# Walking a nanobody across the surface of a TetR/AcrR family regulator

Target, a TetR/AcrR family transcriptional regulator from Nocardioides: MTRGTRPYRSPVREQRAAETRVLVVRTAADSFEELGWSGTTMTLIAQRAGVSVKTVHAVGTKAFLLVEAFRTRYVGRGGWASISEDPVWQAIYALTDPVEAVRQLTEWIGRAHRESAKLWYVLRTTALVEPLVRNEYDDLLRYKRESYALTARWLLDLGIVPPEEVPPELMPRFVALVNLTMSAETYAQLVVDYGFSHEEYLAWVRGAIPYIRPC

Starting binder, a nanobody numbered sequentially along the chain: QVQLVESGGGSVQAGGSLRLSCAASGKTSDIDNMGWFRQAPGKEREGVAALIAFVNLPYYADSVKGRFTVSLDNAKNTVYLQMNSLKPEDTALYYCAARRLRYRISLDSPDYDYWGQGTQVTVSA

Predicted structure:
Amino acid sequence: MTRGTRPYRSPVREQRAAETRVLVVRTAADSFEELGWSGTTMTLIAQRAGVSVKTVHAVGTKAFLLVEAFRTRYVGRGGWASISEDPVWQAIYALTDPVEAVRQLTEWIGRAHRESAKLWYVLRTTALVEPLVRNEYDDLLRYKRESYALTARWLLDLGIVPPEEVPPELMPRFVALVNLTMSAETYAQLVVDYGFSHEEYLAWVRGAIPYIRPC
Amino acid sequence: QVQLVESGGGSVQAGGSLRLSCAASGKTSDIDNMGWFRQAPGKEREGVAALIAFVNLPYYADSVKGRFTVSLDNAKNTVYLQMNSLKPEDTALYYCAARRLRYRISLDSPDYDYWGQGTQVTVSA
Repeated sequence: MTRGTRPYRSPVREQRAAETRVLVVRTAADSFEELGWSGTTMTLIAQRAGVSVKTVHAVGTKAFLLVEAFRTRYVGRGGWASISEDPVWQAIYALTDPVEAVRQLTEWIGRAHRESAKLWYVLRTTALVEPLVRNEYDDLLRYKRESYALTARWLLDLGIVPPEEVPPELMPRFVALVNLTMSAETYAQLVVDYGFSHEEYLAWVRGAIPYIRPC
Repeated sequence: QVQLVESGGGSVQAGGSLRLSCAASGKTSDIDNMGWFRQAPGKEREGVAALIAFVNLPYYADSVKGRFTVSLDNAKNTVYLQMNSLKPEDTALYYCAARRLRYRISLDSPDYDYWGQGTQVTVSA
């Protein structure tokens, strides 16, 4: 007669697997920023992370690692689908003072771009030629559109942008210009191309947001 | 208070199409998402498709992507669900739903505040 045994679940093993995933994704992020898509291999990631290639493959494909690297740098954690679900982002949306709301929104966005804009460019350019990356990039674009639509509505509801200046039929154009103003591309142009400090970028974007119009 | 009234349900053979309508009335300016849910007998209510109402930006459950289209007619305050290539597993009671402004997207039924009575869709083999 045999007694049944329950599978043992080890909290230490689960934590080590999670730590290994974080290490692999972080190593991938650094490699993609340095070498681009073509210069980064699963073997190089394994070598730099100090793990086996099998371990890297167990985390995901090269396309998954690029997207997850971006996600991790942008929010500070992976696995998210929509930024509107992030608790910090939701806390910003709950603010009622327009000055504090813009300050916290721009602090969040500026940090996110400082950490992730190079990976965004790698992801975007790779999507032109790699179908698996293109699929993930298209999903991220859809989620970015959704997030900026919610932010645009929020700017109107707090009166940061006067609602009477944005007729309902022009709301999609207003959303596009909100996205343009706060995009990674605008950050990179000001900071990387024109040498703005991070603080100069924040001052600019804070001053720009109240004047976005769907002209 | 928002009121939602569905119409357009019915019976159709597999491979057919139906268009559901949901007329919204009341204080609709406070709504961030409008959409469609369904419940088959013995199953939990599941999200099908929704949109961010103020920009008519749709999103879908994986099971219906490419077959179903959600849209909003702002002039009529009416949300539509165009259902193409219908399958027997699409048979369900379909509900229109709307959510108060929370600045997030969702296909989770507990997140929705206003519900219609439902309209039956039956797809025969």

Every structure here was modelled, not measured, and each binding effect is a prediction drawn from those models.

## V55I

Val55 sat in CDR2 of the binder, where it packed on the target's Met171. The mutation lengthened this greasy side chain by one carbon. For the binder in complex with the target, V55I was predicted to be a strongly affinity-reducing change, so the parent (the best design so far) stayed as it was. The mutant could not be placed with confidence, leaving no new contacts to read. Ile is chemically very close to Val, and the contacts do not explain so large a drop.

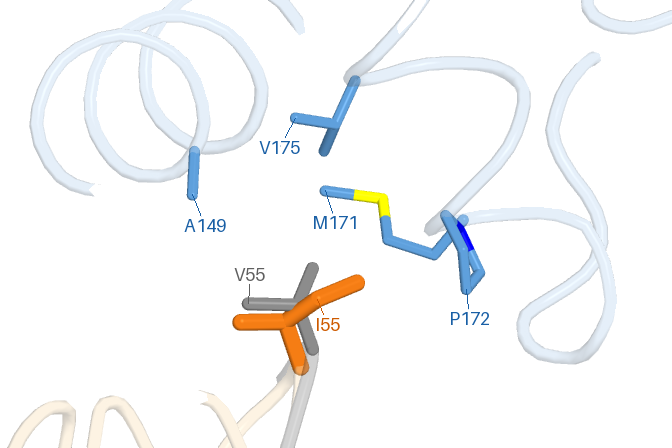
V55I in close-up, with the old side chain in gray, the new one in orange and the target's Ala149, Met171, Pro172 and Val175 in blue. In every panel, a dashed line is a polar contact in that particular model; the text follows the consensus of the predictions, so the two can differ.

## F54M

Phe54, the CDR2 neighbor of Val55, packed on the target's Ala149, Leu150, Arg153 and Met171. Met is also greasy, but it is flexible and has no ring. The F54M mutant was built from the parent and was predicted to be by far the weaker binder toward the target. The parent was kept. No reliable position was found for Met54. A likely reason is that a flexible chain replaced the broad, rigid ring poorly.

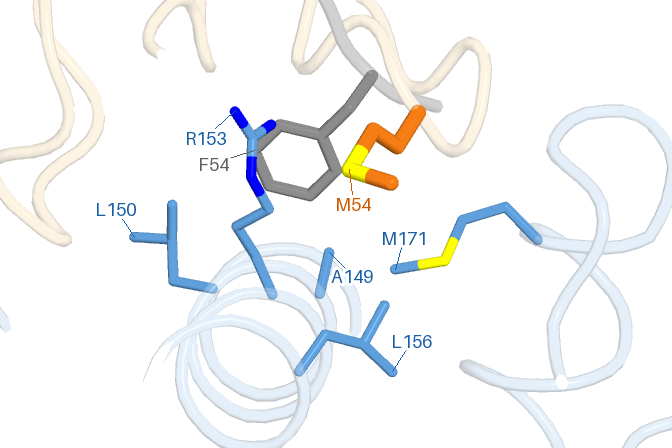
F54M in close-up, with the target's Ala149, Leu150, Arg153, Leu156 and Met171.

## R102Q

Arg102, in CDR3, made only glancing contact with the target's Gln90. The mutation removed its positive charge but left a polar side chain. After R102Q, the binder was predicted to hold on to the target about as tightly as the parent did, and the parent was retained. Gln102 had no lasting contact with the target. The likely reason is simple: the Arg had little contact to lose.

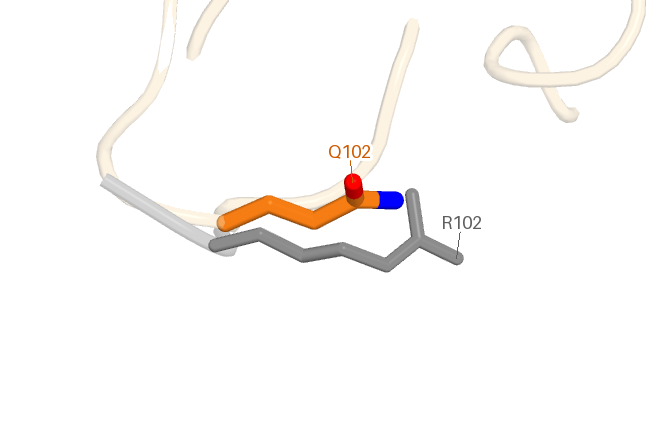
R102Q in close-up, with no target residue near enough to be drawn.

## S29T/F54Y

This mutant changed two loops. In CDR1, the backbone of Ser29 hydrogen-bonded to the target's Arg153. In CDR2, Phe54 still packed on Ala149, Leu150, Arg153 and Met171. Mutation: S29T/F54Y; predicted binding call: much weakened relative to the parent, which therefore stayed. The model gave no trustworthy placement for either new residue. Tyr would bring a polar hydroxyl into a largely greasy contact, which may have hurt, but the two mutations were not separated.

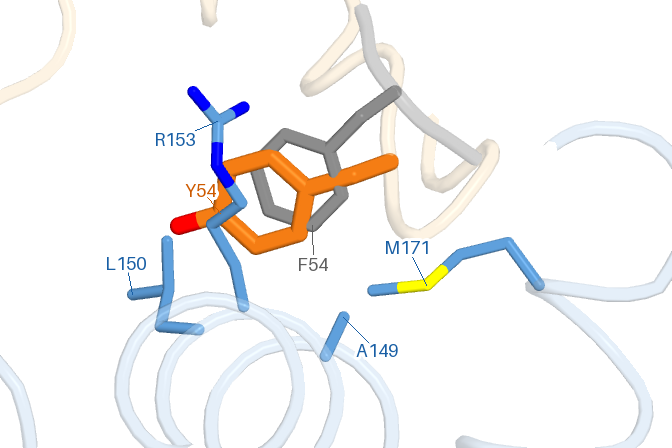
F54Y from this mutant, laid onto the parent's pose, with the target's Ala149, Leu150, Arg153 and Met171.

## Y103F/I105P

Both mutations fell in CDR3. Tyr103 packed on the target's Tyr93, Arg153 and Trp154, hydrogen-bonded to Asp157, and made a backbone hydrogen bond to Gln90. Ile105 only grazed Ser82, Ser84, Glu146 and Leu150. So here's the deal with Y103F/I105P: it was predicted to bind the target much worse, and the parent went forward unchanged. Neither residue could be positioned confidently. Phe lacks Tyr's hydroxyl and Pro stiffens the backbone, so either could have contributed; this pair alone cannot say which.

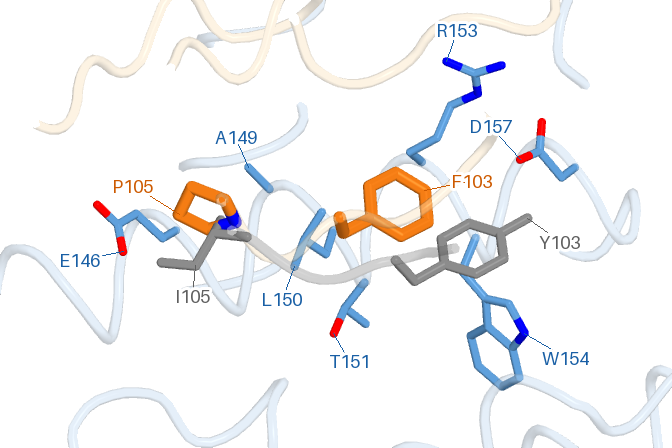
Y103F/I105P laid onto the parent's pose, with the target's Glu146, Ala149, Leu150, Thr151, Arg153, Trp154 and Asp157.

## Y103F

Here the Tyr103 mutation was made alone, against the same set of contacts. Phe keeps the ring and loses only the hydroxyl. For the binder in complex with the target, Y103F was predicted to be a strongly affinity-reducing change, and the parent remained. Phe103 had no dependable pose. Losing the hydrogen bond to the target's Asp157 is the likeliest cause. Y103F was thus enough for a large predicted loss by itself, while the effect of I105P remained unknown.

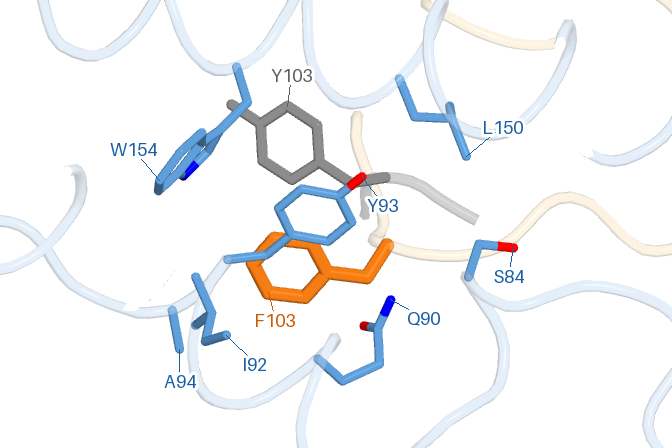
Y103F laid onto the parent's pose, with the target's Ser84, Gln90, Ile92, Tyr93, Ala94, Leu150 and Trp154.

## A53T/R102K

Ala53, in CDR2, had no steady contact with the target, and Arg102 still only brushed Gln90. The A53T/R102K mutant was built from the parent and was predicted to be the stronger binder toward the target. Both mutations were carried forward into a new parent.

Neither Thr53 nor Lys102 touched the target steadily. The changes lay elsewhere: the binder's Asp32 formed a salt bridge with the target's Arg153, and Phe54 and Val55 both reached Val175. In exchange, Ser29 lost its backbone hydrogen bond to Arg153, Ile52 its packing on Glu146, and Phe54 its packing on Leu150. The new pairing of opposite charges may have helped, but the contacts do not show which mutation mattered.

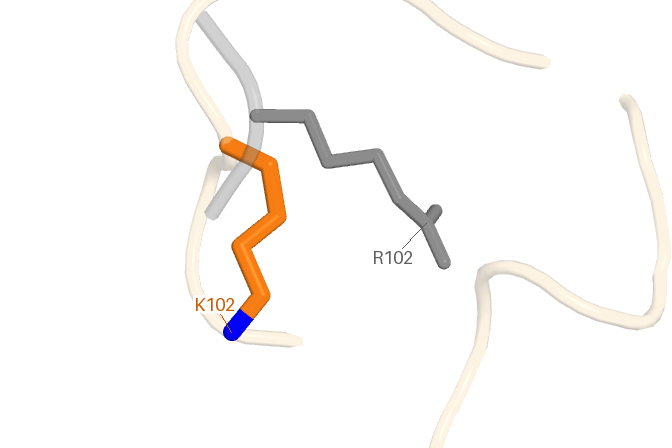
R102K from this mutant in close-up, with no target residue near enough to be drawn.

## L57P/R100K

Leu57, in CDR2, packed on the target's Arg145 and Glu146. Arg100, in CDR3, formed a salt bridge with Asp157 while lying close to Arg153, which has the same charge. After L57P/R100K, the binder was predicted to hold on to the target far more loosely than the parent did, and neither mutation was kept. No new contacts could be read with confidence. Lys keeps the positive charge, whereas Pro is smaller and more rigid than Leu, so L57P may have been the more disruptive change. The pair was never split to check.

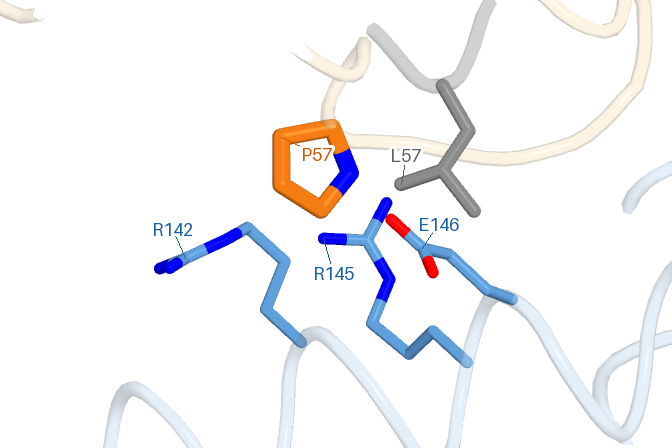
L57P from this mutant, laid onto the parent's pose, with the target's Arg142, Arg145 and Glu146.

## Y103L

In the new parent, Tyr103 still packed on the target's Tyr93, Arg153 and Trp154, and now on Asp157 too. It also kept its hydrogen bond to Asp157 and its backbone hydrogen bond to Gln90. Mutation: Y103L; predicted binding call: much weakened relative to the parent, which was kept. Leu103 could not be placed reliably. Leu has neither the hydroxyl nor the ring, so the loss of both probably told against it.

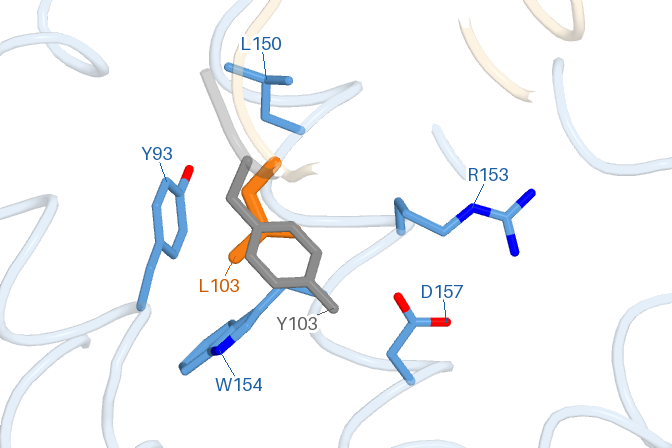
Y103L laid onto the parent's pose, with the target's Tyr93, Leu150, Arg153, Trp154 and Asp157.

## L101V/Y103V

Leu101, in CDR3, packed on the target's Leu150, close to the Tyr103 contacts just described. Both residues were cut down to Val. So here's the deal with L101V/Y103V: it was predicted to bind the target much worse, and the parent stood. The model offered no firm pose for either Val. Both mutations removed bulk, and Y103V also removed the hydroxyl and the ring, which probably counted. The share due to L101V is unknown.

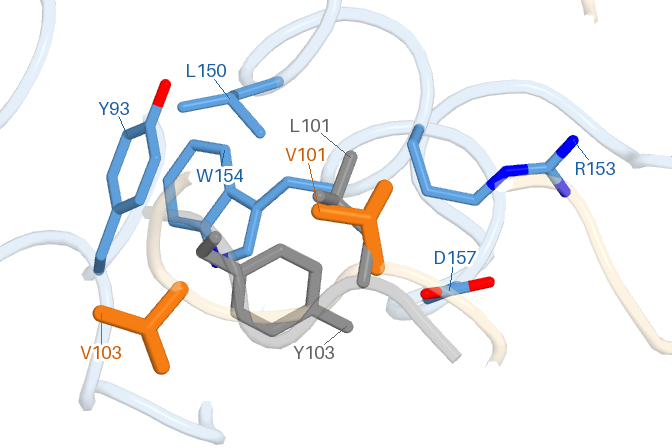
L101V/Y103V in close-up, with the target's Tyr93, Leu150, Arg153, Trp154 and Asp157.

## V55I on the A53T/R102K parent

The first mutation was now tried in a different setting, where Val55 packed on the target's Val175. For the binder in complex with the target, V55I was this time predicted to be an affinity-neutral change, and Val55 was kept. Ile55 packed on Ala149, Pro172 and Val175, and its backbone hydrogen-bonded to Arg145. These extra contacts brought no predicted gain, for reasons the model does not show. The effect of Ile here evidently depended on the rest of the binder.

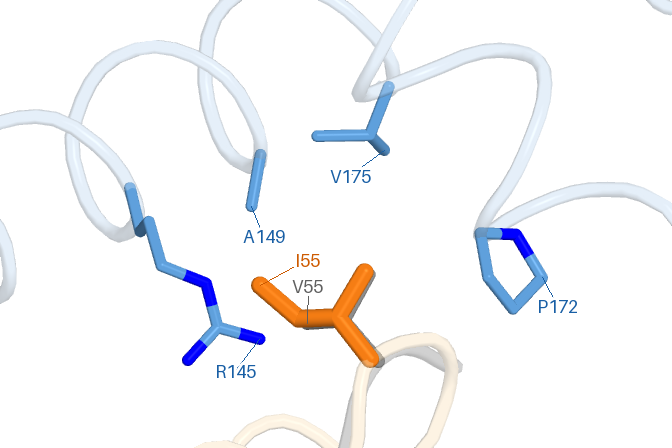
V55I in close-up, with the target's Arg145, Ala149, Pro172 and Val175.

## L57Y

Leu57 again packed on the target's Arg145 and Glu146. Tyr is larger, aromatic and partly polar. The L57Y mutant was built from the parent and was predicted to be neither stronger nor weaker toward the target, so Leu57 remained. Tyr57 kept both contacts and added Ala149, while the binder's Ile105 came to pack on Leu150. Tyr probably served as well as Leu because it preserved the original packing.

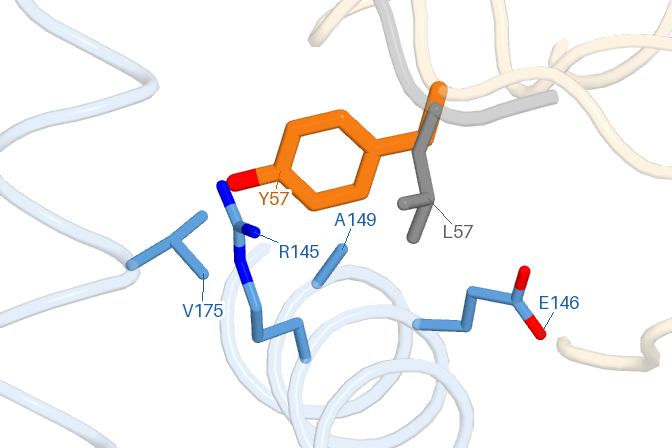
L57Y in close-up, with the target's Arg145, Glu146, Ala149 and Val175.

## N33V

Asn33, in CDR1, had no steady contact with the target. The mutation swapped a polar side chain for a greasy one. After N33V, the binder was predicted to hold on to the target far more tightly than the parent did, and the mutation was carried forward.

Val33 did not touch the target steadily either. Elsewhere, the backbone of Pro58 hydrogen-bonded to the target's Arg142, and Tyr59 packed on and hydrogen-bonded to Glu146. Tyr103 lost its backbone hydrogen bond to Gln90 and its packing on Tyr93 and Arg153. The benefit was therefore probably indirect, though the contacts do not reveal how Val33 produced it.

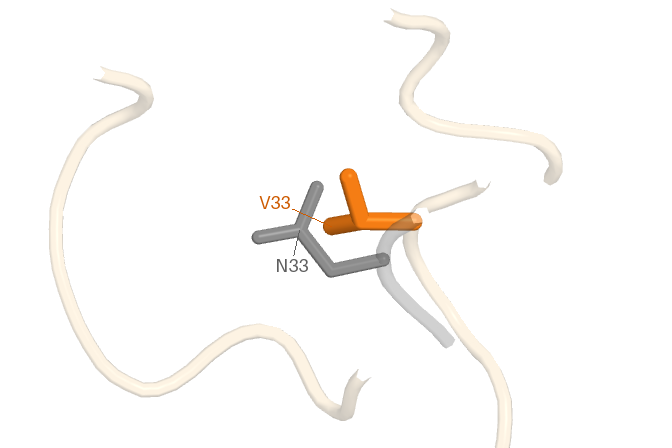
N33V in close-up, with no target residue near enough to be drawn.

## V55L/R104N

In this parent, the backbone of Val55 hydrogen-bonded to the target's Arg145, and its side chain packed on Val175. Arg104, in CDR3, formed a salt bridge with Glu146, hydrogen-bonded to Ser147 and the backbone of Tyr143, and packed on Ser84, Tyr143, Glu146 and Leu150. Mutation: V55L/R104N; predicted binding call: much weakened relative to the parent, which was retained. Leu55 packed on Pro172 and Val175, Asn104 kept only Ser84, and Ile105 gained packing on Glu146. Losing the charge at 104 probably hurt, but this mutant could not isolate it.

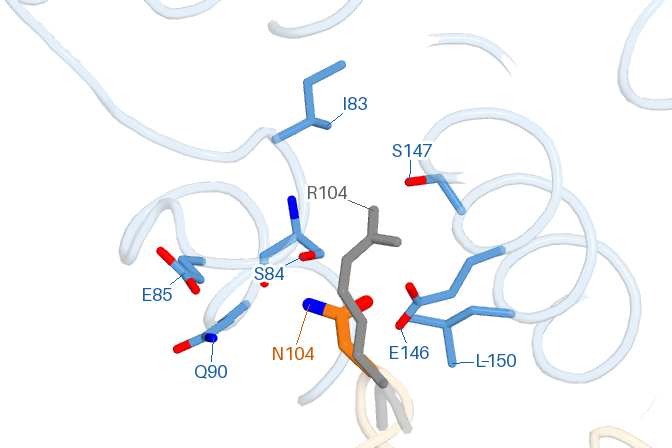
R104N from this mutant in close-up, with the target's Ile83, Ser84, Glu85, Gln90, Glu146, Ser147 and Leu150.

## R104N

The Arg104 mutation was then made alone, with the same contacts at stake. So here's the deal with R104N: it was predicted to bind the target much worse, and Arg104 stayed. Asn104 again packed only on Ser84. Asn is shorter and uncharged, so it could not replace the salt bridge to Glu146, the likeliest reason for the drop. R104N was sufficient for a large predicted loss; what V55L added remained unresolved.

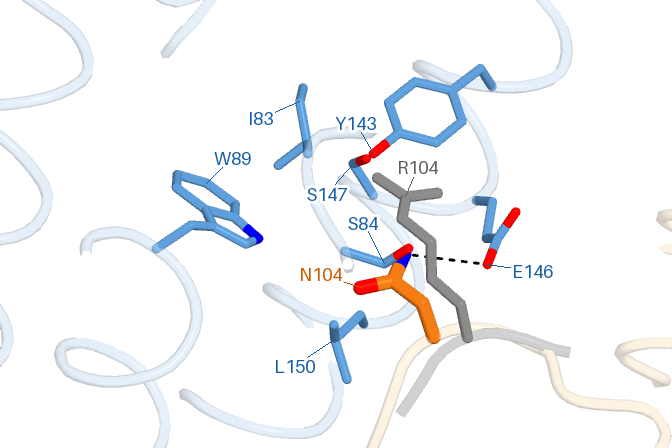
R104N in close-up, with the target's Ile83, Ser84, Trp89, Tyr143, Glu146, Ser147 and Leu150.

## F54V

Phe54 now packed on the target's Ala149, Met171 and Val175. For the binder in complex with the target, F54V was predicted to be an affinity-reducing change, a plain loss rather than a drastic one, and Phe54 was kept. Val54 held only Met171. Ser29 gained packing on Pro168, Ile52 on Glu146 and Val55 on Ala149, while Tyr59 lost its packing on Glu146. The smaller side chain probably covered too little greasy surface, and the new contacts did not make up for it.

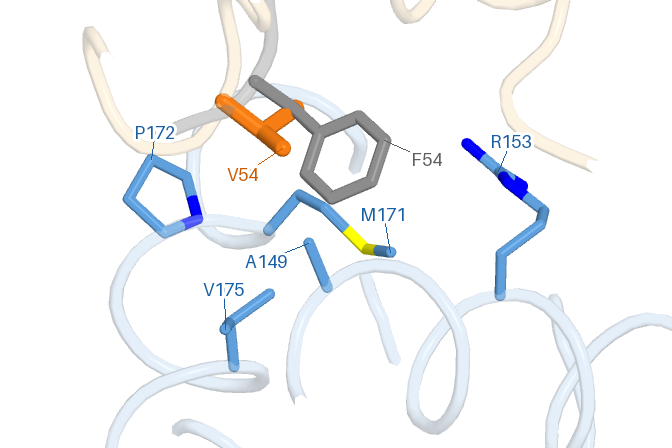
F54V in close-up, with the target's Ala149, Arg153, Met171, Pro172 and Val175.

## The final design

The best design overall was the N33V mutant, which also carried A53T and R102K. It was predicted to bind far more strongly than the starting nanobody.

Final binder: QVQLVESGGGSVQAGGSLRLSCAASGKTSDIDVMGWFRQAPGKEREGVAALITFVNLPYYADSVKGRFTVSLDNAKNTVYLQMNSLKPEDTALYYCAARRLKYRISLDSPDYDYWGQGTQVTVSA

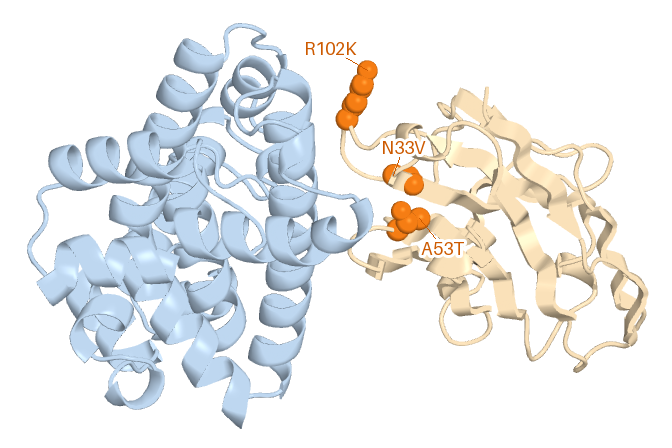
The whole final complex, with the target in pale blue, the binder in pale orange and the side chains that differ from the start as orange spheres.

## What this target wants from a binder

The predictions favor a binder that pairs greasy bulk with well-placed charge. Position 54 favors Phe, set against the target's Ala149, Met171 and Val175. Val and Met each scored lower alone; Tyr did too, but only alongside S29T.

Position 104 favors Arg, whose charge and reach suit Glu146 and its neighbors; Asn is best avoided. The salt bridges from Asp32 to Arg153 and from Arg100 to Asp157 look worth keeping, though neither was tested in isolation.

Position 103 favored Tyr over Phe and Leu in the earlier poses. It lost several contacts after N33V and was not retested, so its present importance is uncertain.

Position 57 accepts Leu or Tyr, while Pro is a provisional caution because it came with R100K. Val is the safer choice at 55, since Ile was harmful in one parent and neutral in another.

Finally, positions without steady target contact still deserve attention. N33V gave a large predicted gain, and A53T/R102K a plain one, without any of the new side chains touching the target steadily.